The target is a DUF1653 domain-containing protein from Megasphaera.

Target sequence: MSQVKLHQMEGRFAFLDFDGYYQPMKALIQQMSDEGFVDEDWADAVPFLPSFAALTAFVLGRDLPRPGETWRHFKNYMYRILDLADDAETGETYVVYKTLYGEYRDFIRPLDMFLSEVDHDKYPDVRQKWRFEKTAGLCSWNPAISSQYLKK

Starting minibinder: MEIRIHRENGGWTLSHERPDENVLLEVNPAGQAKVYRSTREGVDVNPNPAVRLLTEEDAVAFFKRVIA

Here is the predicted structure of the unmutated complex.
């Protein structure tokens, strides 16, 4: 069953459209723009998001964690993302991940907490903005150049 | 020196924790290796394309040199 919620953040709107049920609404907005009832730039920018998880990522300006990615916690721990899963009773989305240290165990954490900022009142010496950050794209590796990097 | 070893999906993951640096070696089934070093400055990822670590013993020996 699809849900439509109008969410306003700093004058912006997003629609939750879990399975395309509200595509007629998207078409109506485009028609209203074509007929001059709403600004074309606004109409083109209105996102139709497939899940609450996608909404969370949109609000925070972050990408969703994807299976197979390696992410860093601000205390230097590293994790492998296994999946995203919804709580069947509450609908809350969780990140399923494996520790890449200790006993290599699987854990879950709420997506909004996983994507949240470090509490710098609690951790004033931490410079990292986000509690968890993706490690992708850290360097272009060339054997000759990476020998220089390895010596560092 | 404590090295934690995990075998999954035909490869190895070896890890070593220090107060200011966590080090990880990933070895895929083809024996290809990546070394991750996580510090407060971020994560440094170094592929090692010339290395082929086909046994646990080779992976452990290599990792001992990485964290030495």

All structures here were predicted, and every verdict on binding came from scoring those models rather than from an experiment.

The first trial made three replacements, T13V, E17Q and R40P, in the template (the best binder so far). Thr13 had rested on the target's Tyr104, Glu17 had touched Tyr101 and hydrogen-bonded to the Gly102 backbone, and Arg40's backbone had bonded to Asn76. Relative to the template, predicted affinity was lowered. Val13 and Gln17 kept the tyrosine contacts, but both hydrogen bonds disappeared, which may explain the loss.

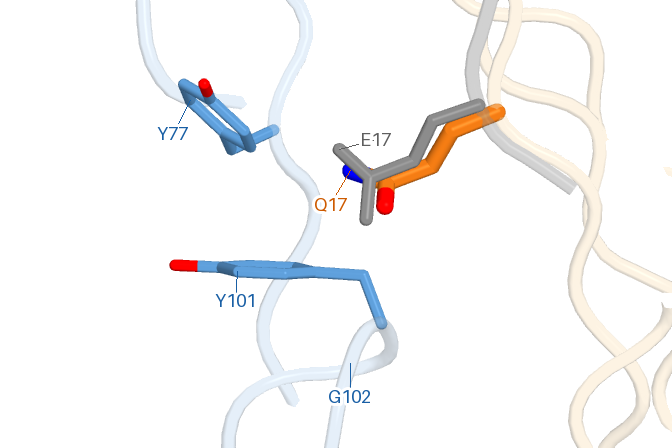
E17Q near the target's Tyr101 and Gly102, with the old side chain gray, the new one orange and target residues blue. Each close-up shows one of several predicted models, with close polar atoms joined by dashes; only those that persist from model to model count as bonds in the text.

Trial 2 paired E8I with V45T. Glu8 had formed a salt bridge with the target's Lys98, and strand 5's Val45 had leaned on Leu138. The template was predicted to remain the better binder. The variant could not be placed reliably, but isoleucine cannot form a salt bridge, so the missing charge was a plausible cause.

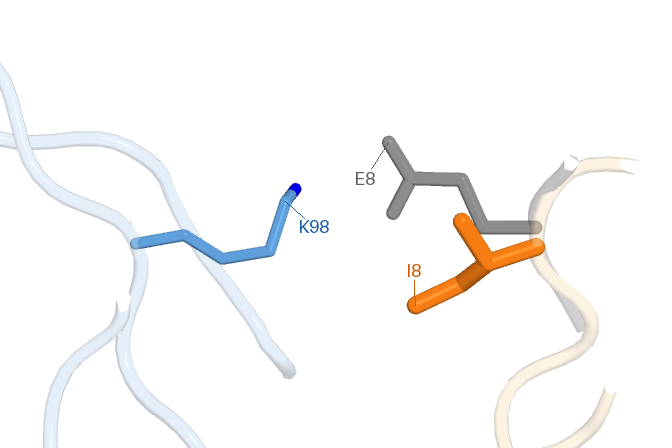
E8I beside the target's Lys98, laid onto the template's pose.

Trial 3 combined I5L, E26T and P47I. Ile5 had only grazed the target's Tyr104, while Glu26 had paired with Arg80 and Pro47 had lain against Trp141. With these replacements, the modelled complex seemed far more loosely bound. No dependable pose emerged. Threonine is short and neutral, and probably left Arg80 without that partner.

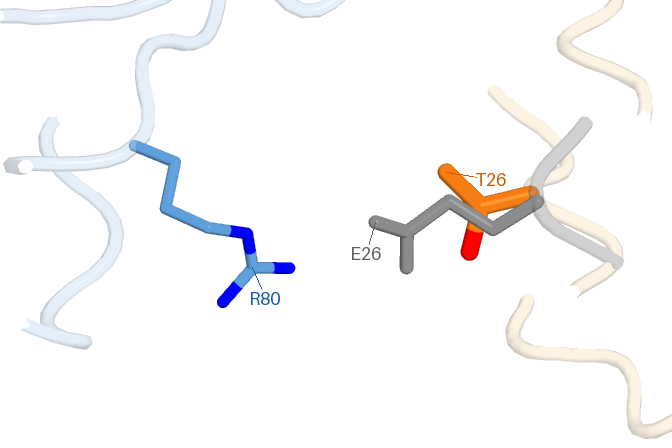
E26T beside the target's Arg80.

Trial 4 tried E17R, E21R and R40E. Glu17 had engaged the target's Tyr101 and Gly102, Glu21 had brushed Asn76, and Arg40 had held Asn76 through its backbone. Affinity was expected to decrease sharply. The docking became uncertain, and none of the three charge reversals could be singled out.

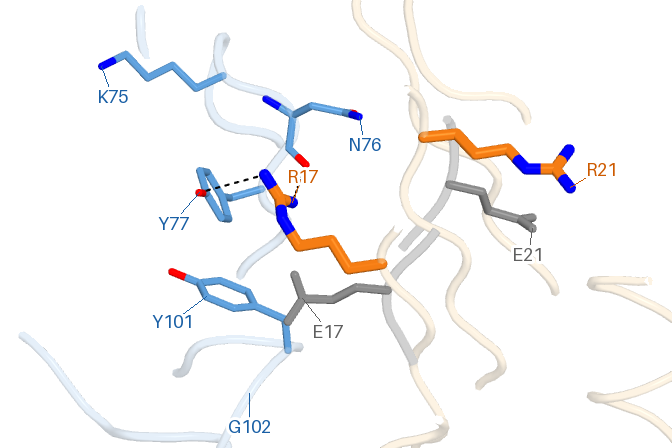
E17R and E21R near the target's Lys75, Asn76, Tyr101 and Gly102.

Trial 5 brought S15A, D20G and T39S. Ser15 had hydrogen-bonded to the target's Tyr104, Asp20 had skimmed Asn76, and Thr39's backbone had bonded to Arg72. The predicted affinity trailed the template's. There was no trustworthy pose to inspect, though a lost hydroxyl and a more flexible loop could both have contributed.

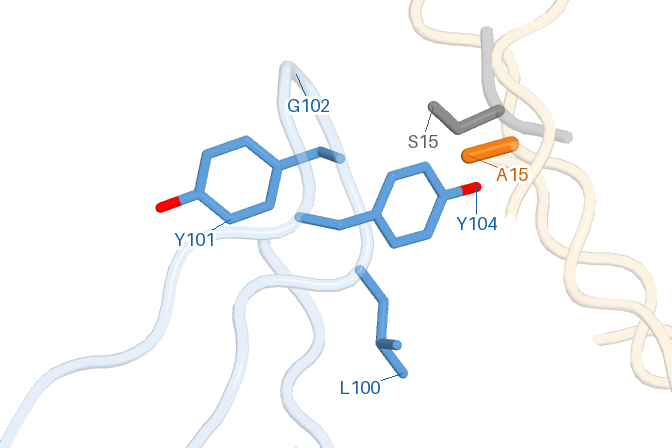
S15A near the target's Leu100 and Tyr104.

Trial 6 introduced S38F and E41Y. Strand 4's Ser38 had sat against the target's Met78 and bonded to Arg72 and the Asn76 backbone, while Glu41 had paired with Arg127. The mutant was predicted to bind far less avidly than the template. Its placement was unresolved. Phenylalanine probably crowded a site suited to a small polar residue, and tyrosine offered Arg127 no charge.

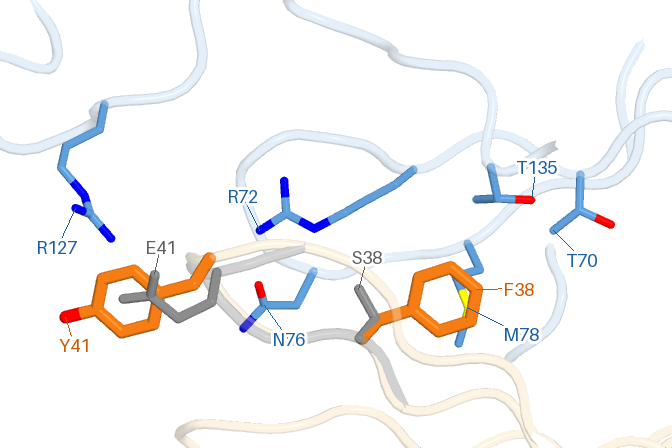
S38F and E41Y near the target's Arg72, Asn76 and Arg127, laid onto the template's pose.

Trial 7 tested S15D and E21R, replacing a hydrogen-bond partner of the target's Tyr104 and a residue at the fringe of Asn76. Computed affinity was lowered. Asp15 still bonded to Tyr104, but the backbone bond there was gone, and Arg21 found no stable partner. The binder shifted and its Asn22 let go of Asn76, suggesting that the rearrangement cost more than it gained.

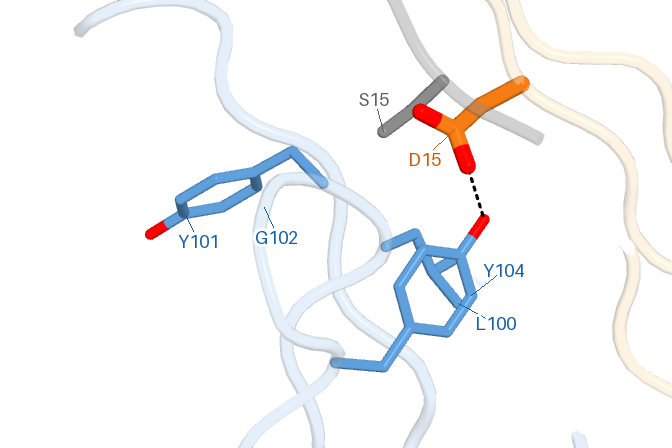
S15D near the target's Gly102 and Tyr104.

Trial 8 combined L14R, E17R and Y36F. Leu14 had hardly reached the target's Tyr104, Glu17 had met Tyr101 and Gly102, and Tyr36 had covered Thr70 and Met78. The template came out as much the better binder in prediction. No clear pose formed. E17R had now appeared in two large losses, hinting that arginine suited this spot poorly, although it was never tested alone.

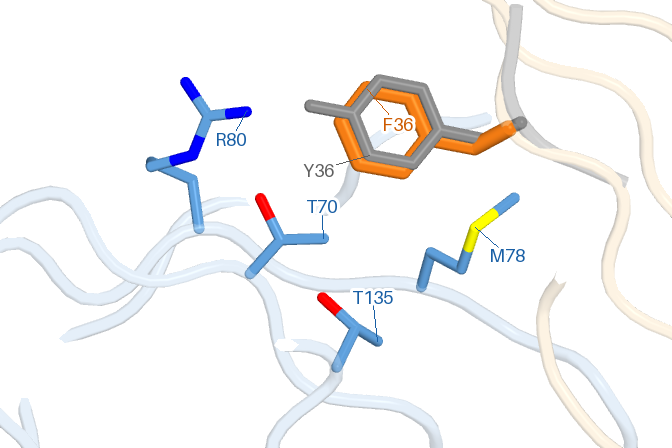
Y36F near the target's Thr70 and Met78, laid onto the template's pose.

Trial 9 made R40Y, E41K and V43I. Arg40's backbone had bonded to the target's Asn76, Glu41 had paired with Arg127, and Val43 had nestled against Arg72, Met78 and Thr135. The modelled complex seemed more loosely bound. Tyr40 and Ile43 preserved their contacts, whereas Lys41 lost the salt bridge, making that charge reversal the likeliest cause.

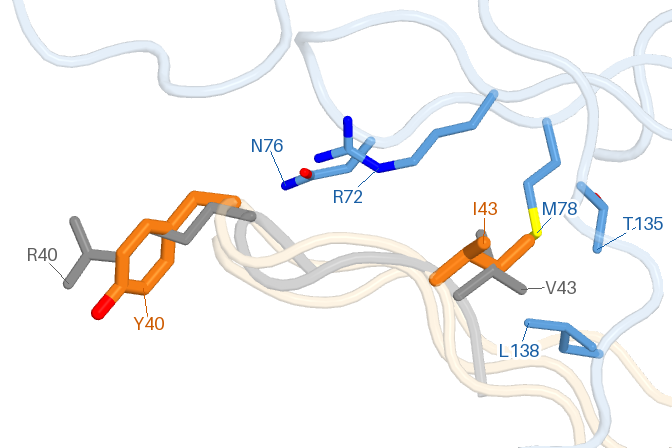
V43I and R40Y near the target's Arg72, Asn76, Met78 and Thr135.

Trial 10 tried H6K, E26D and P47G. His6 had lain on the target's Tyr104, Glu26 had paired with Arg80, and Pro47 had touched Trp141. Affinity was expected to fall steeply. The pose was uncertain. Aspartate keeps the charge but has less reach, and lysine and glycine gave up rings that had probably packed well on the aromatics.

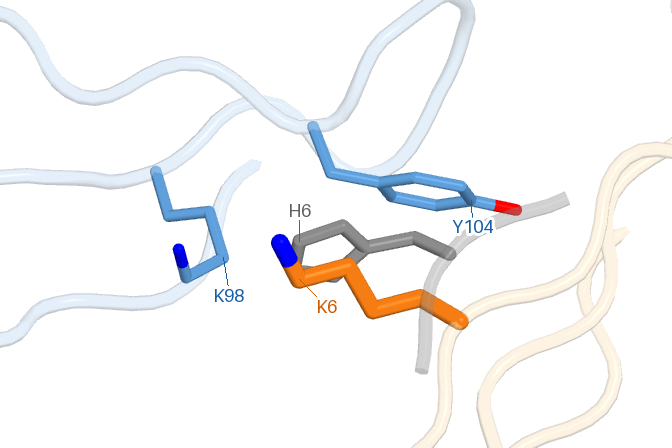
H6K near the target's Lys98 and Tyr104.

Trial 11 introduced H6I, S15L and N22Y. His6 and Ser15 had both contacted the target's Tyr104, and strand 3's Asn22 had bonded to the Asn76 backbone. The predicted affinity fell far short of the template's. No convincing complex emerged, perhaps because bulky side chains at 15 and 22 kept the surfaces apart.

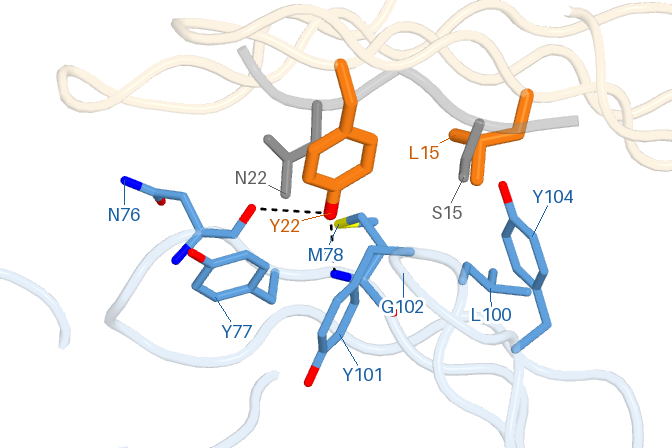
N22Y and S15L near the target's Asn76, Met78, Leu100 and Tyr104.

Trial 12 brought E17D, L24A and Y36I. Glu17 had reached the target's Tyr101 and Gly102, Leu24 had rested on Leu100, and Tyr36 on Thr70 and Met78. The mutant was expected to bind much less avidly. It could not be docked with confidence. All three side chains shrank, which probably left gaps across the face of the sheet.

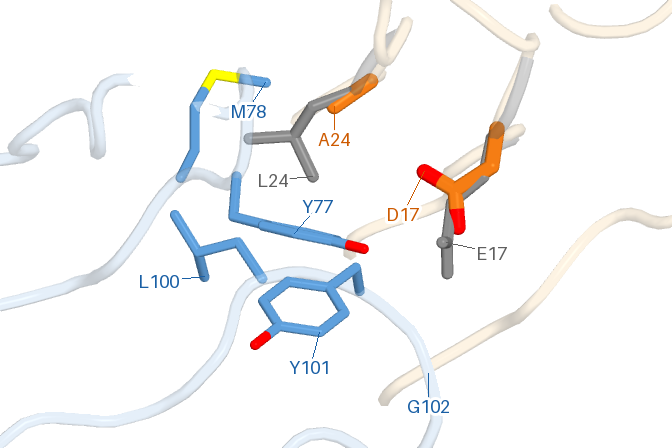
E17D and L24A near the target's Met78, Leu100 and Gly102, laid onto the template's pose.

Trial 13 paired H6F with N22Q, at residues that had touched the target's Tyr104 and Asn76 respectively. Relative to the template, predicted affinity was lowered. Phe6 lay against Lys98 and Tyr104, and the longer Gln22 bonded to the backbones of Met78 and Leu100. The binder's Thr13 and Ser15 left Tyr104, but the contacts did not clearly explain the drop.

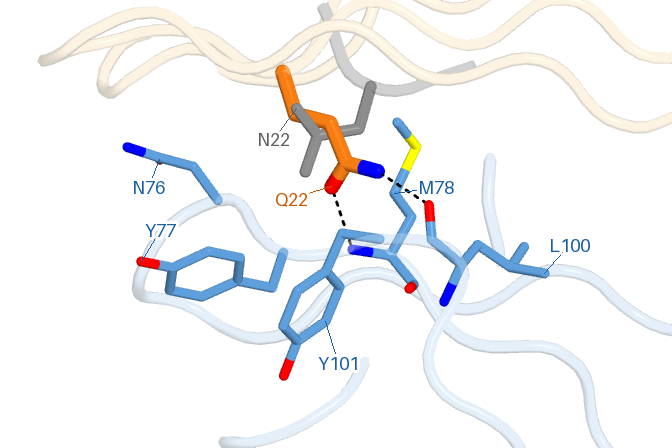
N22Q near the target's Asn76, Met78 and Leu100.

Trial 14 combined N22Q, V45E and L54T. Asn22 had bonded to the target's Asn76, Val45 had leaned on Leu138, and Leu54 had no lasting contact. The template was predicted to be far outperformed, and this variant took its place. The pose shifted, with Gln22 again bonding to the Met78 and Leu100 backbones. Glu45 lay along Thr135 and Ala136 and bonded to the Ala136 and Gly137 backbones, while Thr54 stayed clear of the target.

Thr13 and Ser15 of the binder left Tyr104 here too, so that alone probably did not explain trial 13. The binder's Glu8 now paired with Arg80, and its Arg18 bonded through the backbone to Tyr77. Since N22Q had also appeared in a loss, Glu45 may have supplied a decisive second anchor, as carboxylates suit exposed backbone NH groups. No variant isolated it.

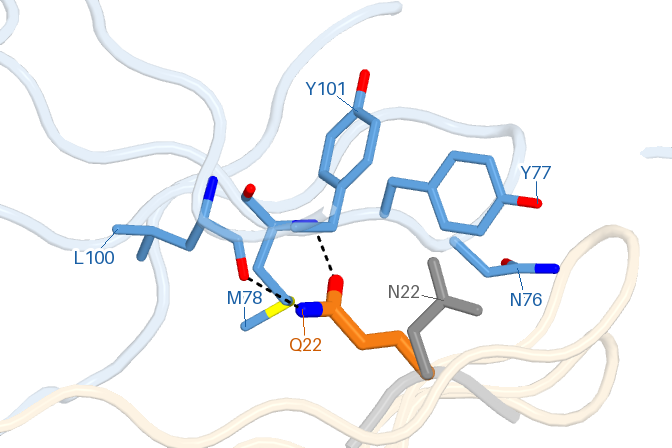
N22Q near the target's Tyr77, Met78 and Leu100.

Trial 15 made H6F, L24Y and N28Q in the new template. His6 had touched the target's Tyr104, Leu24 had sat against Met78 and Leu100, and Asn28 had grazed Leu138, Ser140 and Trp141. The modelled complex seemed far looser and had no reliable pose. Tyrosine may have been too large for Leu24's niche, though H6F had also featured in an earlier loss.

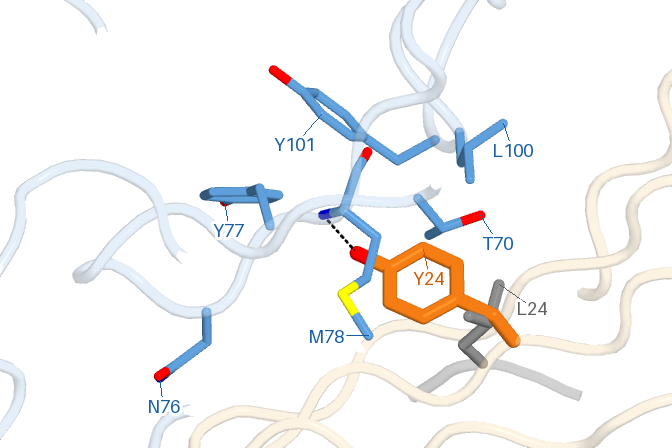
L24Y near the target's Met78 and Leu100.

Trial 16 tried E8Y and G11V. Glu8 had paired with the target's Arg80 and touched Trp141, which Gly11 only skimmed. Affinity was expected to decrease greatly. The binder's position was unclear. As in trial 2, removing the acid at 8 probably hurt, and valine may have strained a backbone shaped around glycine.

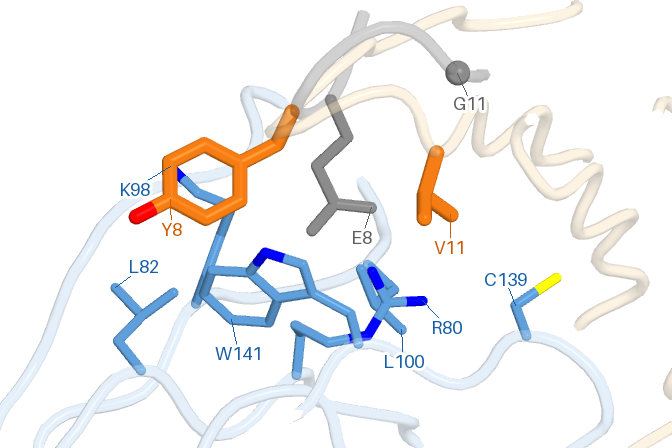
E8Y and G11V near the target's Arg80 and Trp141.

Trial 17 introduced Q22L, E45V and K64E. Gln22 had bonded to the target's backbone at Met78 and Leu100, and Glu45 at Ala136 and Gly137, while Lys64, in the helix, had no steady partner. The predicted affinity lagged far behind the template's. Leu22 touched Tyr77, Met78 and Tyr101 without hydrogen bonds, and Val45 lost contact. The binder's Arg18 and Asp20 also released Tyr77. Its Thr13 and Ser15 regained Tyr104, but that apparently could not make up for the polar anchors.

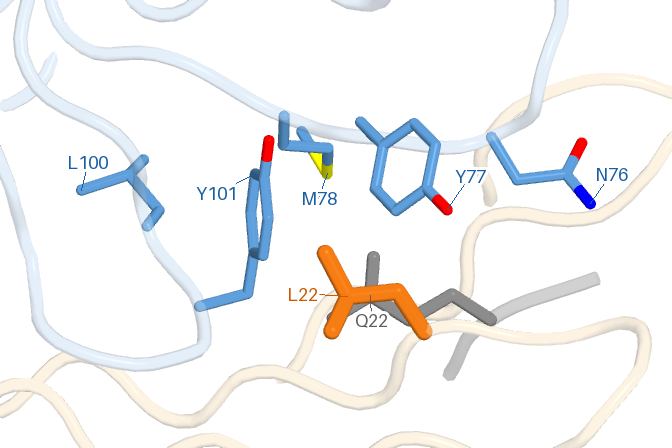
Q22L near the target's Tyr77, Met78 and Tyr101.

Trial 18 paired K34L with V43L. Lys34 had lain on the target's Gly137 and Leu138, bonding to the Gly137 backbone, and Val43 had touched only Arg72 in this template. The mutant was predicted to bind more avidly, and both replacements were kept. Leu34 retained the packing without the bond, and Leu43 reached Met78 and Thr135 as well as Arg72. Better nonpolar coverage probably helped, though the credit could not be divided.

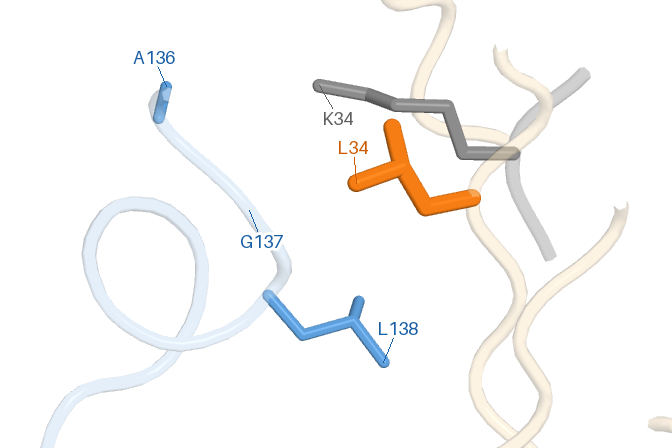
K34L near the target's Gly137 and Leu138.

This was the best design overall. It carried N22Q, K34L, V43L, V45E and L54T, had a confidently modelled interface, and was predicted to bind far better than the start.

Final sequence: MEIRIHRENGGWTLSHERPDEQVLLEVNPAGQALVYRSTREGLDENPNPAVRLTTEEDAVAFFKRVIA

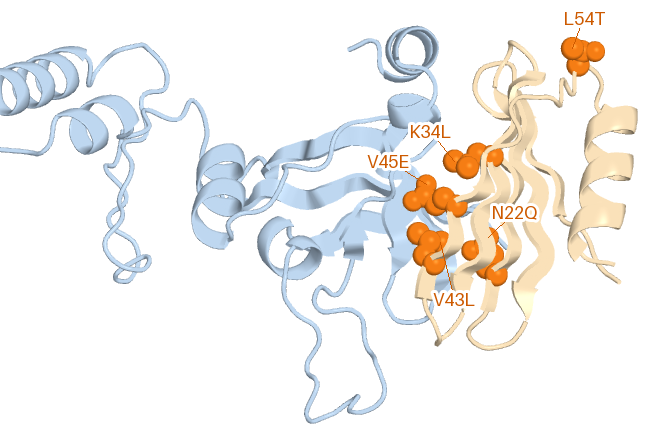
The final complex, with the target pale blue, the binder pale orange and side chains that differ from the start as orange spheres.

For this target, the predictions favored a sheet that combined polar anchors with close nonpolar packing. The anchors were Gln22, for the target's backbone at Met78 and Leu100, and Glu45, for its backbone at Ala136 and Gly137. Glutamates at binder positions 8 and 26 met Arg80, one at 41 met Arg127, and one at 17 reached Gly102. Small serines fitted at 15 and 38. Leu24, Tyr36 and Leu43 surrounded the target's Met78, Leu34 covered Leu138, and the rings of His6 and Pro47 lay on Tyr104 and Trp141.

The predictions disfavored variants that neutralized, reversed or shortened those acids, put bulk at 15 or 38, resized Leu24, or made the anchors hydrophobic. Every trial changed several residues at once, so these preferences were inferred from combinations.